# An antibody Fv against a bacterial addiction module antitoxin

The surface this antibody covers on its target, a bacterial addiction module antitoxin, consists of two helical stretches, the short loop between them and a neighbouring strand. Charged side chains lie among leucine, isoleucine and valine residues.

Target sequence: MSHKVELTPKAEKYLKSMPKKFARQIIGKLELLGENPRPRGCKKIKADKERFRIHSGNYRIIYEVRDNVLLVLVIRIDHRQGVYKRHIRSIT

Starting Fv: VH: QVQLVESGGGLVQPGGSLRLSCAASGLTLSSYYMNWVRQAPGKGLEWVSVILKAGIIYYADSVKGRFTISRHNSKNTLYLEMNSLRPEDTAVYYCARTRGPDATPFDVWGQGTTVTVSS VL: DIQLTQSPSSLSASVGDRVTITCQASQDIDDELNWYQQKPGKAPKLLIYDASKLHTGVPSRFSASGSGTDFTFTISSLQPEDIATYYCQHEPNYSLFNYTFGGGTKVEIK

All structures and outcomes here come from computation, and none has been measured. Numbering runs sequentially along each chain, with antibody residues marked heavy or light. Each design is made from, and compared with, the best one so far, called the parent.

## The loops facing target K20 and R24

The first design combines light E32R+N93W. In the parent, light E32 forms a salt bridge with target R24, and light N93 rests against target K20. The pair is expected to reduce affinity. No reliable binding geometry emerges, though an arginine facing this basic patch plausibly turns attraction into repulsion.

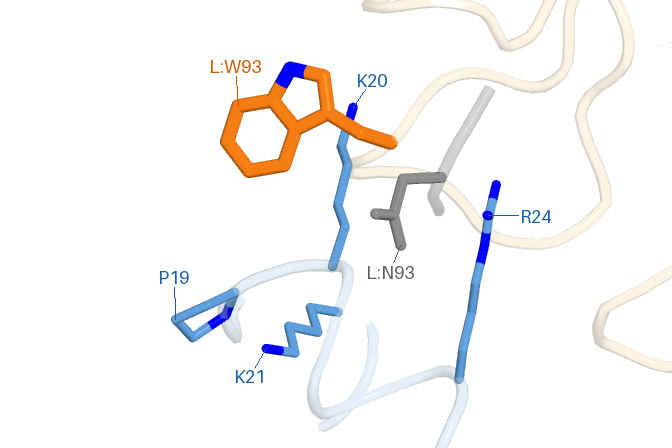
Light N93W is overlaid on the parent's pose, with the old side chain gray, the new one orange and target P19, K20, K21 and R24 blue. Here and below, any dashes link polar atoms that lie close in one sampled model; some don't hold up in repeat predictions, and the text doesn't count them.

Heavy P101Q with light E32M+E91Y+N93W alters the same two contacts, plus heavy P101 and light E91, which only graze target R24. This design comes out behind in the prediction, and its placement on the target is uncertain. Removing two carboxylates near an arginine may contribute, but the replacements cannot be judged separately.

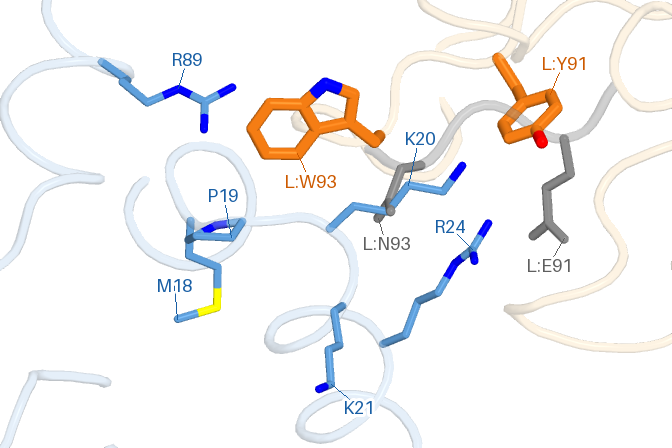
Light E91Y+N93W is shown with target M18, P19, K20, K21 and R24.

Heavy D102W replaces a CDR-H3 aspartate that has no persistent partner on the target. The prediction puts it behind the parent. With no old contact to lose and no dependable model of the new complex, the contacts do not explain why.

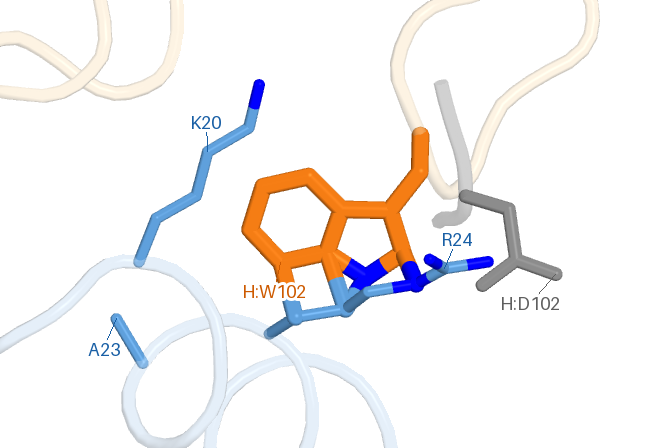
Heavy D102W appears beside target K20, A23 and R24.

The next design joins heavy K53Y to light E91K+N93D+Y94V. Heavy K53 makes a backbone hydrogen bond to target E31, light E91 brushes target R24, and light N93 and Y94 lie against target K20. The combination is expected to reduce affinity sharply. Its contacts cannot be assigned, but a lysine near target R24 and the loss of an aromatic ring are both possible costs. The starting Fv remains the parent.

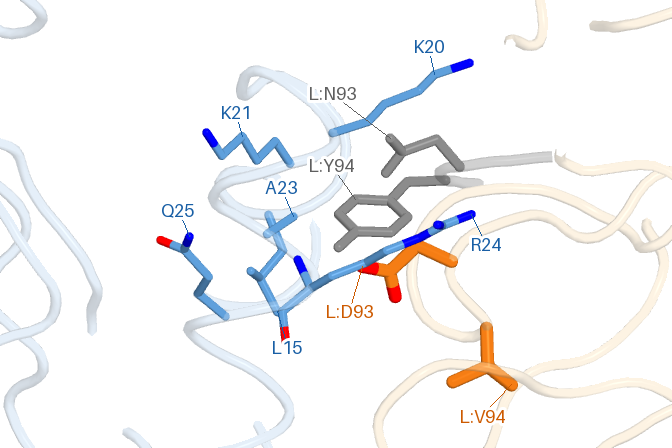
Light N93D+Y94V is superimposed on the parent's pose near target L15, K20, A23 and R24.

## The heavy chain at target E12 and E31

Heavy Y33R+Y58R with light Y94F replaces three tyrosines. Heavy Y33 lies against target E31 and hydrogen-bonds to it, heavy Y58 rests on target E12, and light Y94 touches target K20. The design comes out ahead in the prediction and becomes the parent.

Each arginine forms a salt bridge with the glutamate its tyrosine touched, while light F94 settles on the nonpolar target residues L15 and I27. Heavy K64 no longer sits near the like charge of target K16, although heavy I56 loses target L30 and light L96 loses target A23. Charge pairing and nonpolar burial could both help, but a gain for the group does not show that every member is useful.

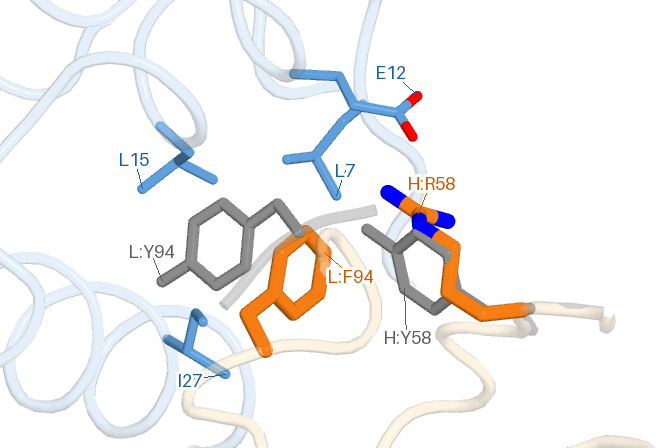
Light Y94F and heavy Y58R are shown with target L7, E12, L15 and I27, the old binder overlaid on the new pose.

Heavy L52S+K53H+I56F+P101W changes two loops. Heavy L52 and K53 both contact target E31, the latter also through a backbone hydrogen bond. Heavy I56 covers target V5 and L7, and heavy P101 meets target G28. The result falls far behind in the prediction, with no well-defined complex. Serine may leave a gap, while the larger rings may not fit against the strand and helix.

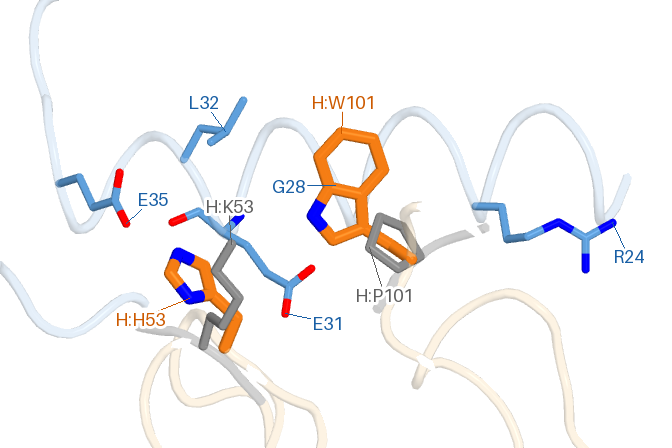
Heavy K53H+P101W is laid onto the parent's pose beside target R24, G28, E31 and E35.

In heavy R58F+D102W, the arginine being replaced pairs with target E12, while the aspartate has no lasting contact. Together the replacements are expected to enhance affinity, and both are carried forward.

Heavy F58 lies against target E12 and K16. Heavy K64 takes over the salt bridge to target E12, though it again approaches target K16, and heavy I56 regains target L30. Glutamate and lysine have nonpolar stems beneath their charged tips, so a ring can plausibly cover them while a neighbour supplies the countercharge. Heavy W102 finds no stable partner here and scored behind when tried alone. That points toward the phenylalanine, although the parents differ.

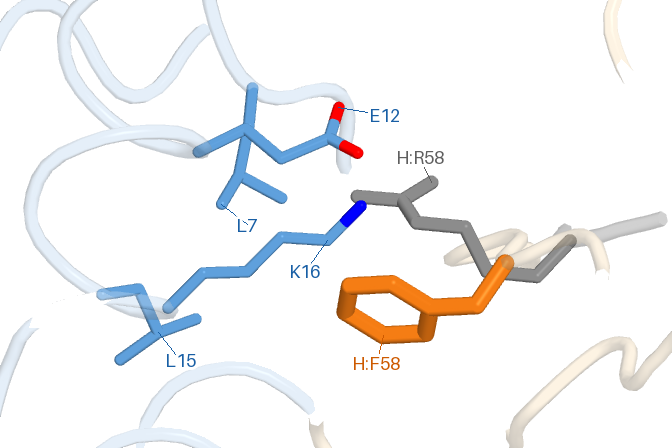
Heavy R58F sits among target L7, E12, L15 and K16.

## CDR-L3 and the strand beside CDR-H2

Light S95E+L96I replaces a serine with no regular contact and a leucine that nestles against target L15 and I27. This design comes out behind in the prediction. Light E95 and F97 now touch target K16, but light I96 only skims that lysine and gives up the leucine's nonpolar contacts. Isoleucine branches closer to the backbone, which may keep it from filling the same space.

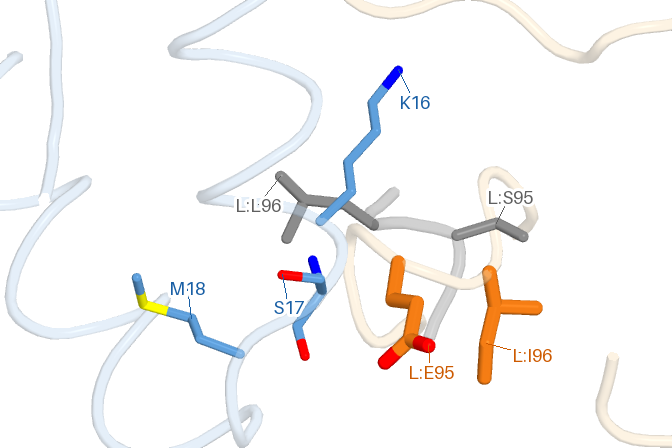
Light S95E+L96I is shown with target K16, S17 and M18, the old binder superimposed on the new pose.

Heavy A54K+P101V is next combined with light F94Y. Heavy A54 fits against target V5 and E31 and shares a main-chain hydrogen bond with that valine. Heavy P101 has no consistent contact in this parent, and light F94 just reaches target K16. A large reduction in affinity is expected. The model finds no trustworthy arrangement, perhaps because lysine is too bulky where the two backbones meet.

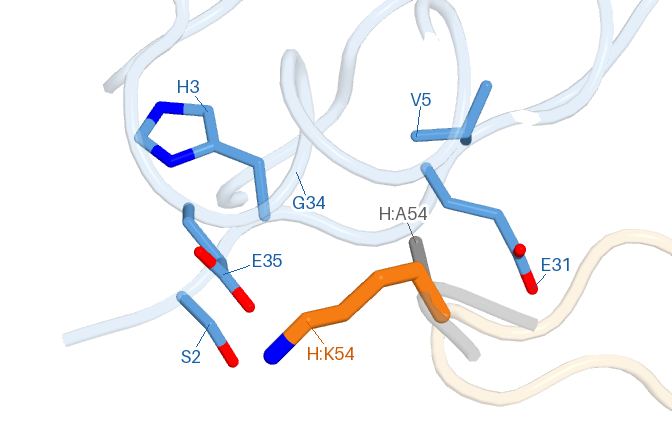
Heavy A54K is drawn with target H3, V5, E31 and E35.

Heavy L52T+G55L+F58I with light E91K spans the interface. Heavy L52 contacts target E31, heavy G55 grazes target K4 and V5, heavy F58 covers target E12 and K16, and light E91 brushes target K20 and R24. The prediction places this design far behind, so the parent is unchanged. Its binding geometry is unresolved. Crowding at the glycine, loss of the ring and a positive charge beside basic residues are all candidate causes.

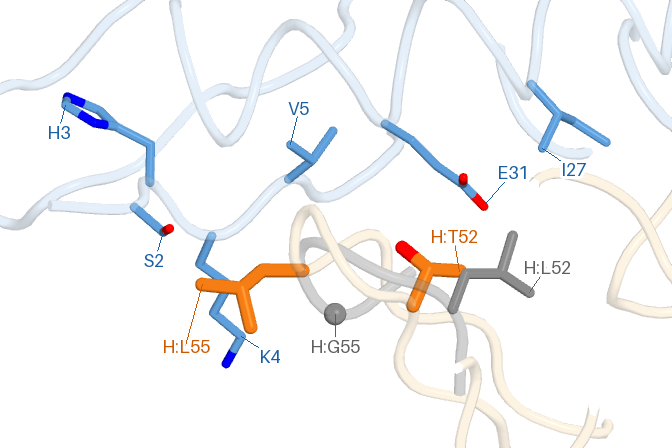
Heavy L52T+G55L appears with target K4, V5, I27 and E31.

## Along the target from E31 to K16

Heavy R33Y restores the starting tyrosine in place of an arginine that forms a salt bridge with target E31. This single replacement is expected to enhance affinity and is kept. The tyrosine hydrogen-bonds to target E31, as does the backbone of heavy A54. Light L96 regains target A23, while heavy K53 loses its packing against target E31. A neutral donor may suit this glutamate because it costs less to remove from water than a charged one. A salt bridge is not automatically the better contact.

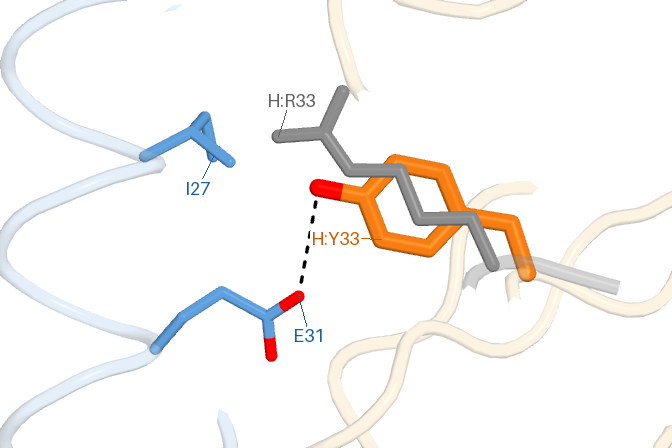
Heavy R33Y is shown beside target I27 and E31.

Heavy P101V+T104P with light F94Y+S95E changes residues that make little contact. Heavy P101 skims target R24, light F94 skims target K16, and the other two have no regular partner. The design comes out ahead in the prediction and becomes the parent.

Heavy V101 lies against target R24 and I27 and makes a backbone hydrogen bond to the arginine. Light Y94 spreads over target S17, M18 and P19, while light E95 rests on target K16 and bonds to it main chain to main chain. Heavy P104 stays without a stable contact, but may shape its loop. Elsewhere, heavy L52 shifts from target E31 to I27. Heavy Y33 and K53 press against target E31, although the backbone bonds to it from heavy K53 and A54 are lost.

A closer fit of both CDR3 loops is the likely benefit. Heavy P101V and light F94Y also accompanied heavy A54K, which strengthens the suspicion that the lysine caused that earlier setback.

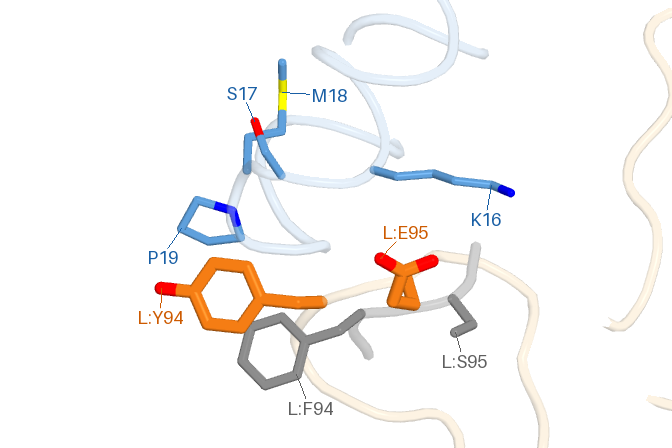
Light F94Y+S95E is drawn along target K16, S17, M18 and P19.

Light Y94I replaces the ring that covers target S17, M18 and P19. On its own, it is expected to reduce affinity. Isoleucine makes only glancing contact from target K16 to P19, suggesting that a short, branched side chain cannot span this loop as a flat ring does.

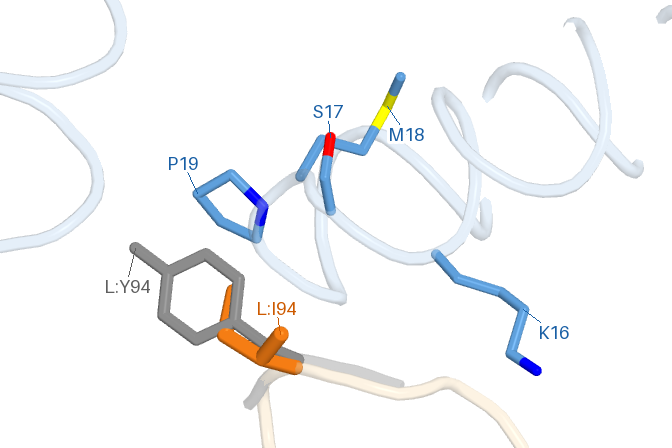
Light Y94I faces target K16, S17, M18 and P19.

Heavy V101F with light Y94F changes the same tyrosine and the valine lying on target R24 and I27. The pair comes out far behind in the prediction. Light F94 retains the loop contacts, and heavy K53 recovers its backbone bond to target E31. Heavy F101 keeps its interactions with target R24 but loses I27. A poorer fit of this larger side chain is plausible, though the missing tyrosine hydroxyl may also matter, and these modest changes do not fully explain so large a drop.

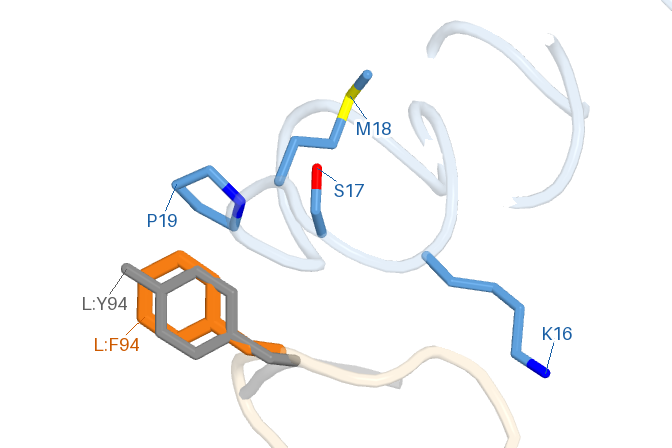
Light Y94F is shown against target K16, S17, M18 and P19.

## The patches around target L7 and R24

Heavy I56L+F58W is combined with light E91P. In the parent, heavy I56 contacts target V5, L7 and L30, and heavy F58 contacts target E12, L15, K16 and I27. Light E91 forms a salt bridge with target R24 and a backbone hydrogen bond to target K20. The set is expected to reduce affinity greatly.

Heavy L56 keeps its partners and adds target E6, but heavy W58 trades the phenylalanine's contacts for target L7 and a hydrogen bond to target E12. Heavy K64 loses its salt bridge, and heavy L52 leaves target I27 as CDR-H2 regains contacts with target E31. Light P91 merely brushes target K20, and light N93 loses its main-chain bond to that residue. Proline has neither a charge nor a backbone NH, so it may unsettle the loop, while tryptophan may be too large for its site.

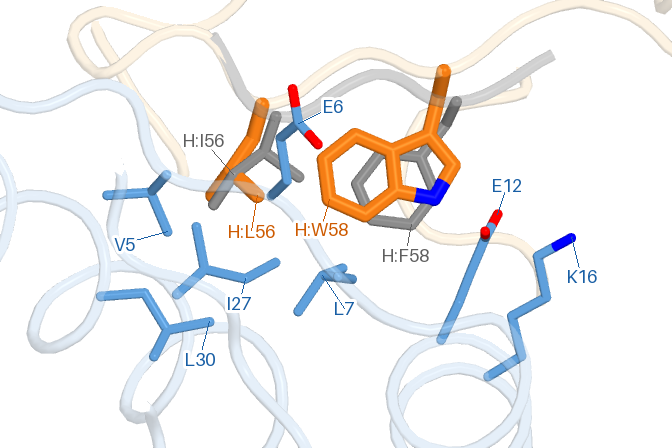
Heavy I56L+F58W appears with target V5, L7, E12, K16, I27 and L30.

## The interface as a whole

The best design carries heavy Y58F+P101V+D102W+T104P and light S95E. It comes out far ahead of the starting Fv in the prediction, with a confidently modelled interface in which heavy W102 lies against target K21, R24 and Q25.

Final Fv: VH: QVQLVESGGGLVQPGGSLRLSCAASGLTLSSYYMNWVRQAPGKGLEWVSVILKAGIIFYADSVKGRFTISRHNSKNTLYLEMNSLRPEDTAVYYCARTRGVWAPPFDVWGQGTTVTVSS VL: DIQLTQSPSSLSASVGDRVTITCQASQDIDDELNWYQQKPGKAPKLLIYDASKLHTGVPSRFSASGSGTDFTFTISSLQPEDIATYYCQHEPNYELFNYTFGGGTKVEIK

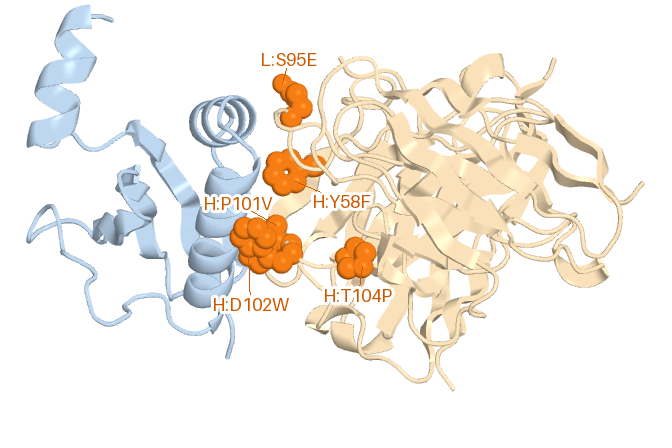
The final complex shows the target in pale blue and the binder in pale orange, with side chains that differ from the start as orange spheres.

On the heavy chain, the predictions favor tyrosine over arginine at position 33, facing target E31. They also favor phenylalanine at 58, across target E12, L15, K16 and I27, and a compact valine at 101, against target R24 and I27. A small heavy A54 and a nonpolar heavy I56 fit the target strand, while heavy K64 pairs with target E12.

On the light chain, they favor tyrosine at 94 over the target loop from S17 to P19, and leucine at 96 beside target A23 and I27. Acidic light E32 and E91 complement target K20 and R24, and light N93 and E95 add main-chain hydrogen bonds.

The predictions disfavor isoleucine at light 94. Less certainly, because these replacements come only in groups, they argue against bulk at heavy 54 and 55, aromatic rings at heavy 101, tryptophan at heavy 58, and removing or reversing the negative charges that face target K20 and R24.